# Tuning a minibinder against Protein E6

We started from a 65-residue minibinder resting two helices against Protein E6 from Dyoomikronpapillomavirus 1.

Target: MDFPTSIEGLCSELGIVAWHLQLNCIFCTCHLDIGDLCAFMHNGLKLKWIKSFPYAACHRCTLLQARVLAWRHQTRAAYAVTVEEDCGQPLGNIQIRCVVCTAILRPEDKLRHREHHRRFILAAGYWRGRCGHCWNTAL

Starting design: MSLSEALKLFKKLLDSGSSSSDTAFVLEIIMDIIEKDPDISKEERKAVEKIFERPEDPFFDFIEQ

The predicted pose of the binder on its target:
């Protein structure tokens, strides 16, 4: 029995559209509204299945948990060249999430770090950066 | 509200089985305090980390490690 890890996959399996999907946030227990569902999908987050029941994270809790992760697990910062050396791959091939909102960085977001000499942050074993929306967000 | 007061409230909410929405709100207050205070002590940091005692954090499951 396969459990889809995306909202898109779950909707396809159930034969429904996203705004009919009833998901609860695992952190605050609130129902995800359409904005929460859209943010979850946009950020490429994966559903958590507990005893054959799917849970997600609302946008507020996603942002809050990203702050907790950075505070608990941030260990170092490094420029793109060091990130590439550490991962053994060119920057374009490394999946990097935004430290603020968890969005997966686009190629232009990664390039912006290089062009502005802005460091990436190592947290919990993965390099994080800033998406365009969060580029100037204080943290 | 002081960090000590916020941590006490957070633990009280967890122990009482209160709404997870209230628990999330108090956690947000805690994060606001510790992010804005450059002088938190080693003891204060340890106290905050203790509220995350659970070995697994479900957040990693959402972001794929």
């Amino acid at each position: 029995m396969d459990f889809p890890t995306s909202i898109e996959g779950l909707c396809s399996e159930l034969g429904i559209v996203a705004w009919h999907l009833q998901l609860n946030c695992i952190f605050c227990t609130c129902h995800l509204d359409i904005g929460d569902l859209c943010a979850f999908m946009h950020n490429g987050l994966k559903l958590k299945w507990i005893k054959s029941f799917p849970y997600a994270a609302c946008h507020r809790c996603t942002l809050l948990q990203a702050r907790v992760l950075a505070w608990r697990h941030q260990t170092r910062a490094a420029y793109a060249v060091t990130v590439e050396e550490d991962c053994g791959q060119p920057l374009g091939n490394i999946q990097i999430r935004c430290v603020v909102c968890t969005a997966i960085l686009r190629p232009e977001d990664k390039l912006r770090h290089r062009e502005h000499h802005r460091r990436f942050i190592l947290a919990a074993g993965y390099w994080r950066g800033r998406c365009g929306h969060c580029w100037n967000t204080a943290l | 509200m002081s960090l000590s007061e916020a941590l006490k409230l957070f633990k009280k909410l967890l122990d009482s089985g209160s709404s997870s929405s209230d628990t999330a709100f108090v956690l947000e207050i805690i994060m606001d305090i510790i992010e804005k205070d450059p002088d938190i002590s080693k003891e204060e940091r340890k106290a905050v980390e203790k509220i995350f005692e659970r070995p697994e954090d479900p957040f990693f499951d959402f972001i794929e490690q």

The binder's second helix lay along the target's L64, R67, V68 and W71. Its third ran past the target's W71 and R72, then brought F59, F60 and F62 to a surface including the target's F27 and L69.

Every structure and binding effect here was computed, and none was measured in a laboratory. Swaps name binder residues, and each variant was compared with its parent, the best design up to then.

## 1. F52D

The binder's F52 sat against the target's V68 and R72. With F52D, predicted affinity fell sharply. Aspartate made a hydrogen bond involving backbone with R72 but lost the packing, probably a poor trade beside a greasy valine.

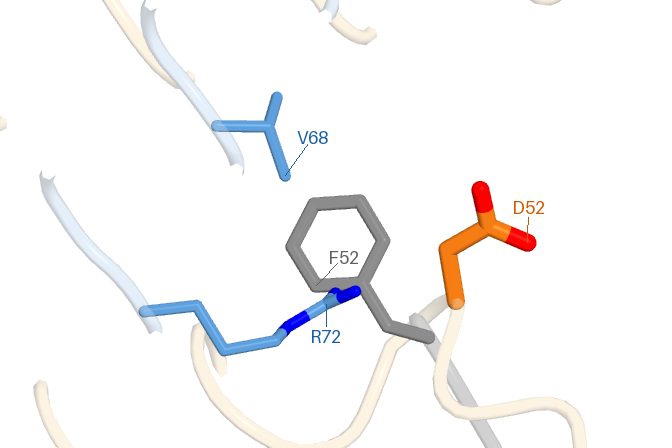
F52D beside the target's V68 and R72, with the old side chain gray, the new one orange and the target's residues blue. Only one of the repeated predictions is pictured each time, with dashes for its possible hydrogen bonds; the discussion ignores those that don't recur across predictions.

## 2. S20T

The binder's S20 leaned on the target's C28. In the model, the S20T variant engaged the target about as strongly as the parent did. Threonine only grazed the target's F27, C28 and T29, so its extra methyl apparently had little to offer. We kept serine.

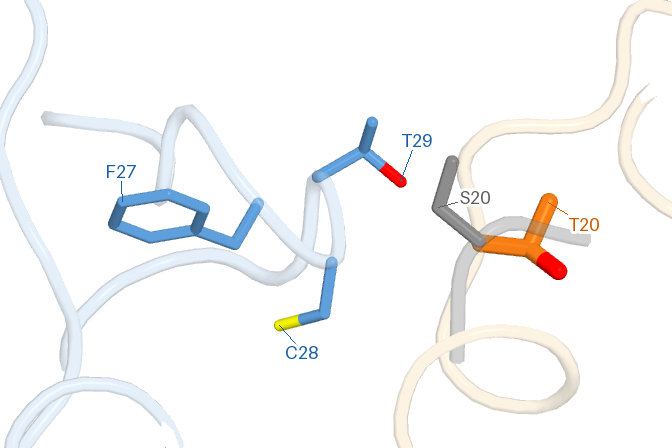
S20T with the target's F27, C28 and T29.

## 3. I34Y/F59I/F62V

The binder's I34 touched the target's W71, while F59 and F62 met the surface around the target's F27. Together, I34Y/F59I/F62V badly compromised predicted affinity. No reliable pose emerged, and we could not assign the loss to any one swap.

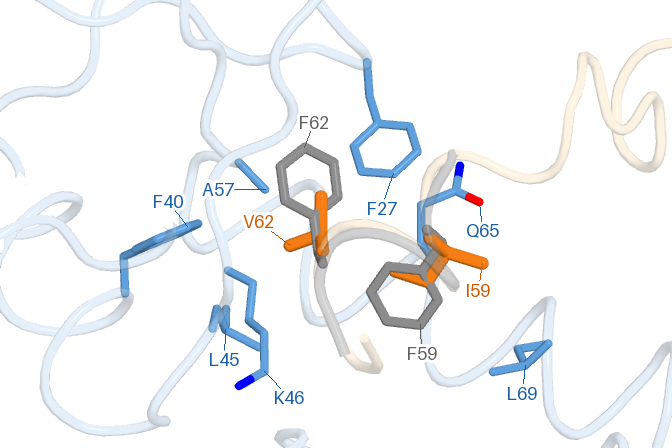
F62V and F59I with the target's F27, F40, L45, K46, A57, Q65 and L69.

## 4. S20M/I40E/E49A

Now consider S20M/I40E/E49A. The binder's S20 touched the target's C28, I40 had no lasting contact, and E49 lay against the target's W71. Predicted affinity was greatly lowered. The model could not place this variant with confidence, leaving the cause open.

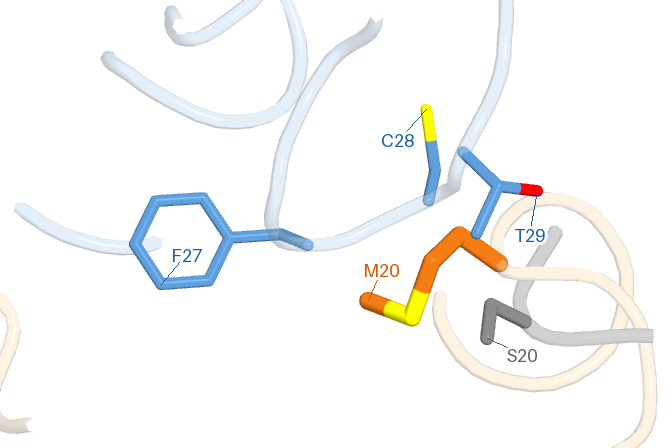
S20M, laid onto the earlier design's pose, near the target's F27, C28 and T29.

## 5. F60L

The binder's F60 rested on the target's L69 and A124. Upon F60L, the complex was predicted to form about as readily. Leucine reached the same partners, suggesting that this spot needed a hydrophobic group but not necessarily a ring. The parent stayed.

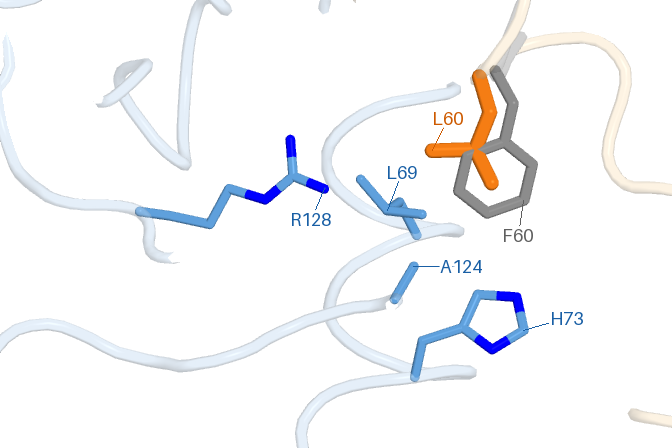
F60L among the target's L69, H73, A124 and R128.

## 6. S21F/E49F/E64Y

The binder's S21 brushed the target's C28 and C30, E49 touched its W71, and E64 formed a salt bridge with its K46. The S21F/E49F/E64Y variant was a far weaker predicted binder than the parent. Three polar residues had become aromatic at once, and without a trustworthy pose we could not say which mattered.

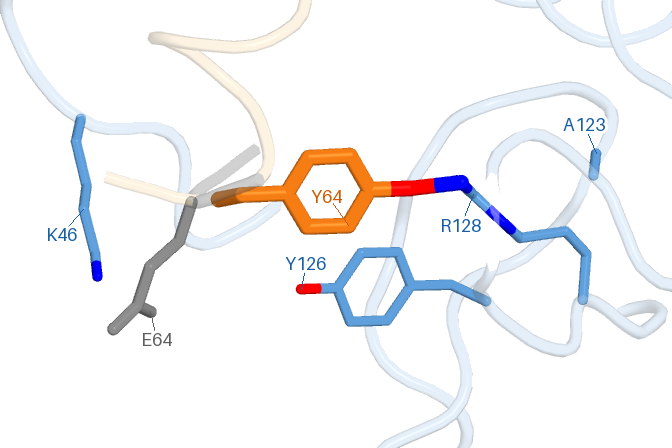
E64Y near the target's K46, A123, Y126 and R128.

## 7. F60W

Back to the binder's F60, against the target's L69 and A124. With F60W, computed affinity fell. Tryptophan kept L69 but lost A124, and the binder's second helix shed some packing. Since leucine had been tolerated, the larger double ring was probably too bulky.

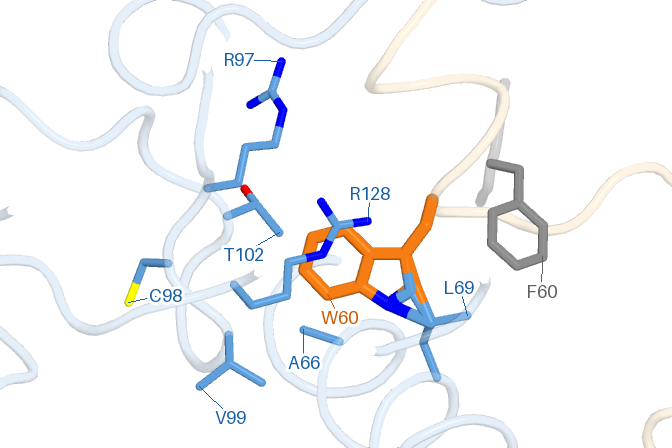
F60W with the target's A66, L69, R97, C98, V99, T102 and R128.

## 8. M31K/D57N/E64D

The binder's M31 nestled among the target's L64, R67, V68 and W71, while D57 and E64 paired with the target's R72 and K46, respectively. The M31K/D57N/E64D variant was predicted to engage the target much less strongly. It had no dependable pose. Lysine in a largely hydrophobic site beside an arginine was a plausible culprit, but it was never tested alone.

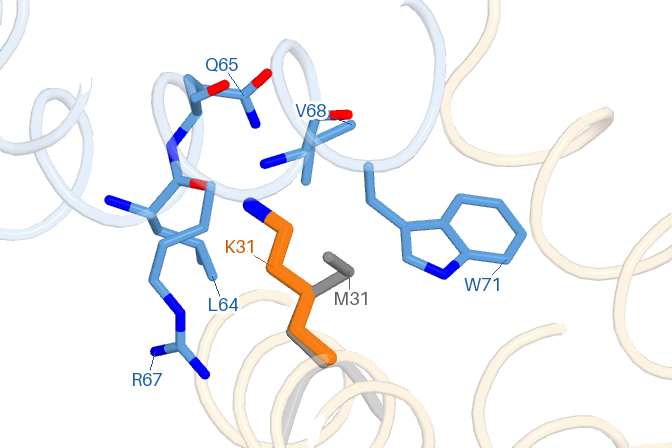
M31K, laid onto the earlier design's pose, among the target's L64, Q65, R67, V68 and W71.

## 9. A24T

The binder's A24 only skimmed the target's C28, R60, C61 and L64. The A24T swap boosted predicted affinity. Threonine settled against C28, perhaps filling space that alanine had left empty, though contacts also shifted along the binder's tail. This variant became the parent.

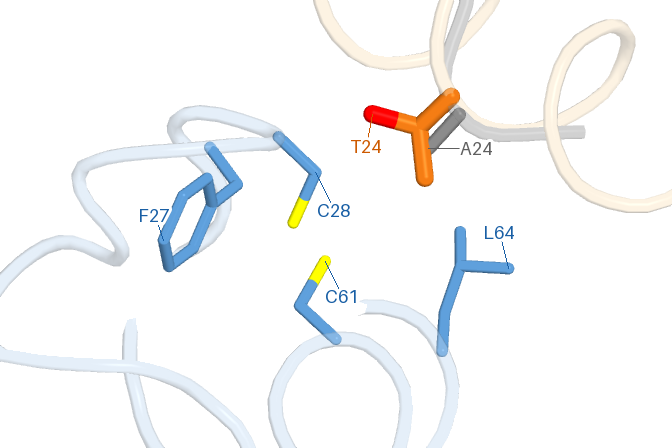
A24T with the target's F27, C28, C61 and L64.

## 10. E28N

Consider E28N, where the binder's glutamate formed a salt bridge with the target's R60 and lay on its L64. Relative to the parent, predicted affinity was lowered. Asparagine kept the packing but lost the bridge, which suggested that the negative charge mattered.

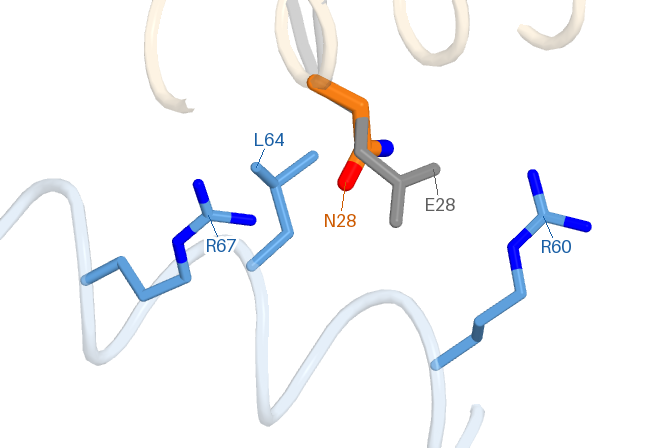
E28N beside the target's R60, L64 and R67.

## 11. F62Y

The binder's F62 touched the target's I26, F27, F40, K48, Y55 and A56, and made a backbone hydrogen bond with its K46. Upon F62Y, the modelled complex formed about as readily. Yet tyrosine retained only K48. The contacts did not explain so mild a result, unless the ring's packing had been worth little. We kept the parent.

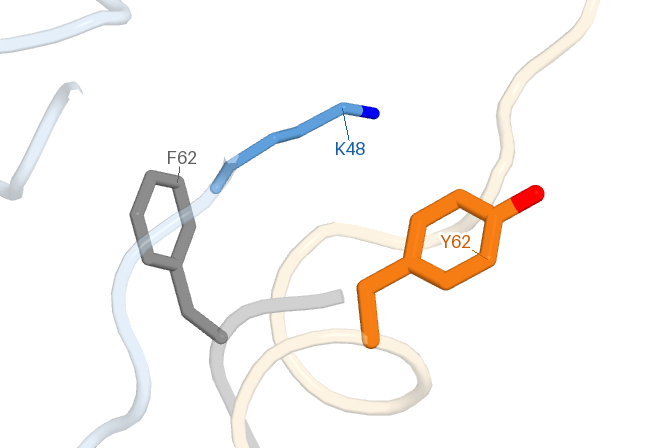
F62Y and the target's K48, with the old binder laid onto the new pose.

## 12. F62V

The same binder phenylalanine, with its broad contacts around the target's F27 and F40, next became valine. The F62V variant was a stronger predicted binder, and became the parent. Valine touched the target's L45 and kept the backbone bond to K46, while the binder's E64 returned from the target's R128 to K46. The ring seemed dispensable, and a compact side chain may have let the tail sit better. This swap had also been in variant 3, so a losing combination can hide a useful change.

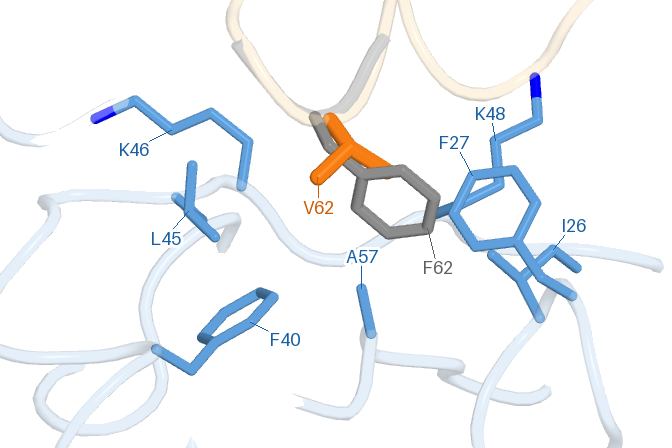
F62V with the target's I26, F27, F40, L45, K46, K48 and A57.

## 13. F59Y

The binder's F59 was tucked against the target's F27, Q65, A66, L69 and T102. With F59Y, expected affinity fell. Tyrosine gained a hydrogen bond to the target's R128 but left F27, A66 and T102. Its hydroxyl probably drew the ring out of a snug, mostly nonpolar seat.

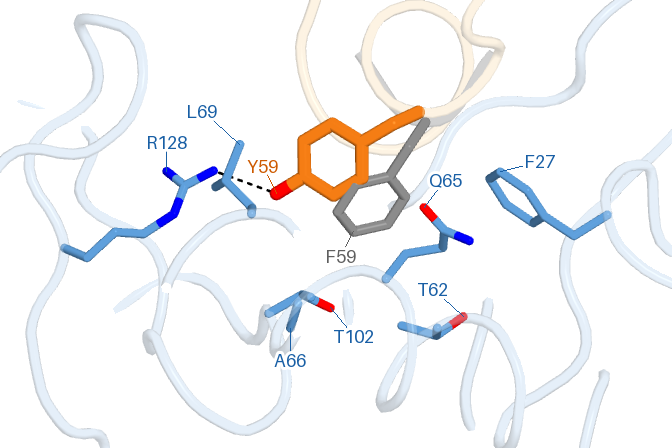
F59Y with the target's F27, T62, Q65, A66, L69, T102 and R128.

## 14. K42E/P58H/E64Q

The binder's K42 had no lasting contact, P58 rested on the target's I26 and F27, and E64 paired with the target's K46. The K42E/P58H/E64Q variant was predicted to engage the target more strongly, and became the parent.

Histidine kept proline's packing and added a hydrogen bond to the target's K48. Glutamine touched K46 without a salt bridge, and E42 stayed clear of the target. Elsewhere, the binder's S20 bonded to the backbone of the target's C28, and T24 moved onto the target's R60. The histidine bond may have helped, but no swap was isolated.

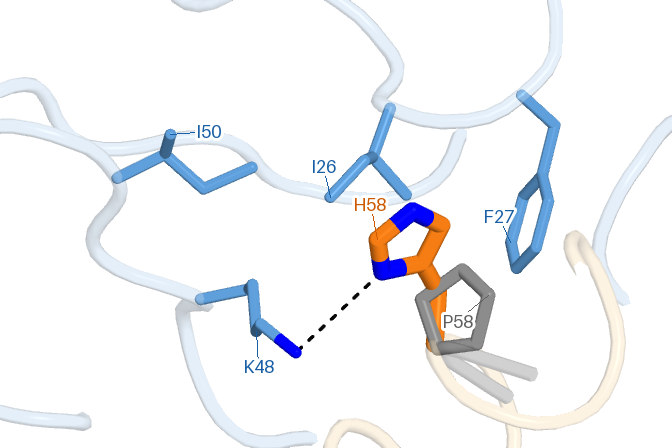
P58H with the target's I26, F27, K48 and I50.

## 15. S18A

The binder's S18 sat in a loop, with no steady hold on the target. The S18A swap compromised predicted affinity. Alanine made no lasting contact either, but the binder's S20 lost its hydrogen bond and T24 left the target's R60. The effect was presumably indirect, perhaps because serine helped set the start of the second helix.

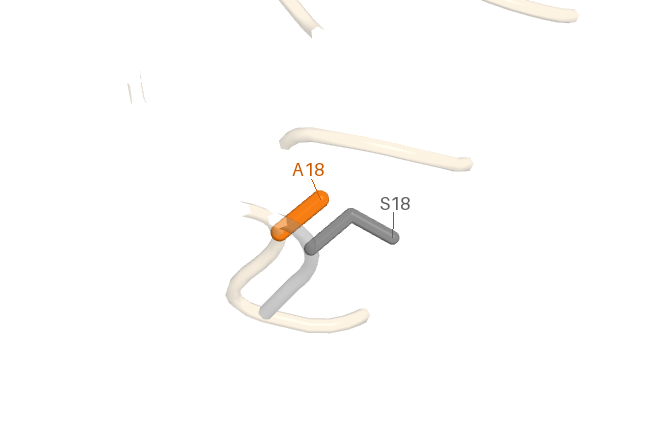
S18A, with the old binder laid onto the new pose and no target residue near enough to draw.

## 16. E56D

Consider E56D. In the parent, the binder's E56 formed a salt bridge with the target's R72 and a hydrogen bond with its H73. Predicted affinity was lowered. Aspartate held on to neither partner: it had the same charge but, one carbon shorter, probably lacked the reach.

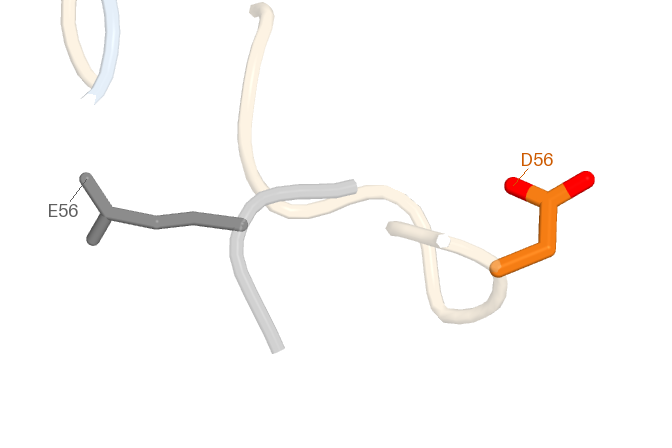
E56D, with the old binder laid onto the new pose and no target residue near enough to draw.

## What this target wants

The best design was variant 14, carrying A24T/K42E/P58H/F62V/E64Q. It had a confidently modelled interface and far better predicted binding than the start.

Final design: MSLSEALKLFKKLLDSGSSSSDTTFVLEIIMDIIEKDPDISEEERKAVEKIFERPEDHFFDVIQQ

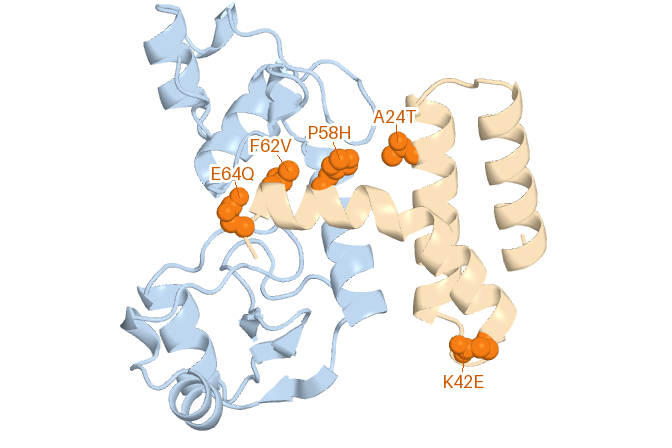
The whole final complex, target pale blue and binder pale orange, with side chains that differ from the start as orange spheres.

The predictions favored hydrophobic anchors on the binder: phenylalanine at 52 against the target's V68, phenylalanine at 59 between its F27 and L69, and phenylalanine or leucine at 60. The binder's M31 also stayed seated by the target's W71, though it was never changed alone.

Around these anchors, the predictions favored glutamates at binder positions 28 and 56, reaching the target's R60 and R72, while the binder's untested D32 and E35 paired with the target's R67. Compact threonine suited binder position 24, valine suited 62, and serine was worth keeping at 18. Histidine at 58 and glutamine at 64 were supported only in combination with K42E.

On these predictions, the things to avoid in the binder were aspartate at 52, a hydroxyl on the ring at 59, excess bulk at 60, and neutralizing or shortening the glutamates that met the target's arginines.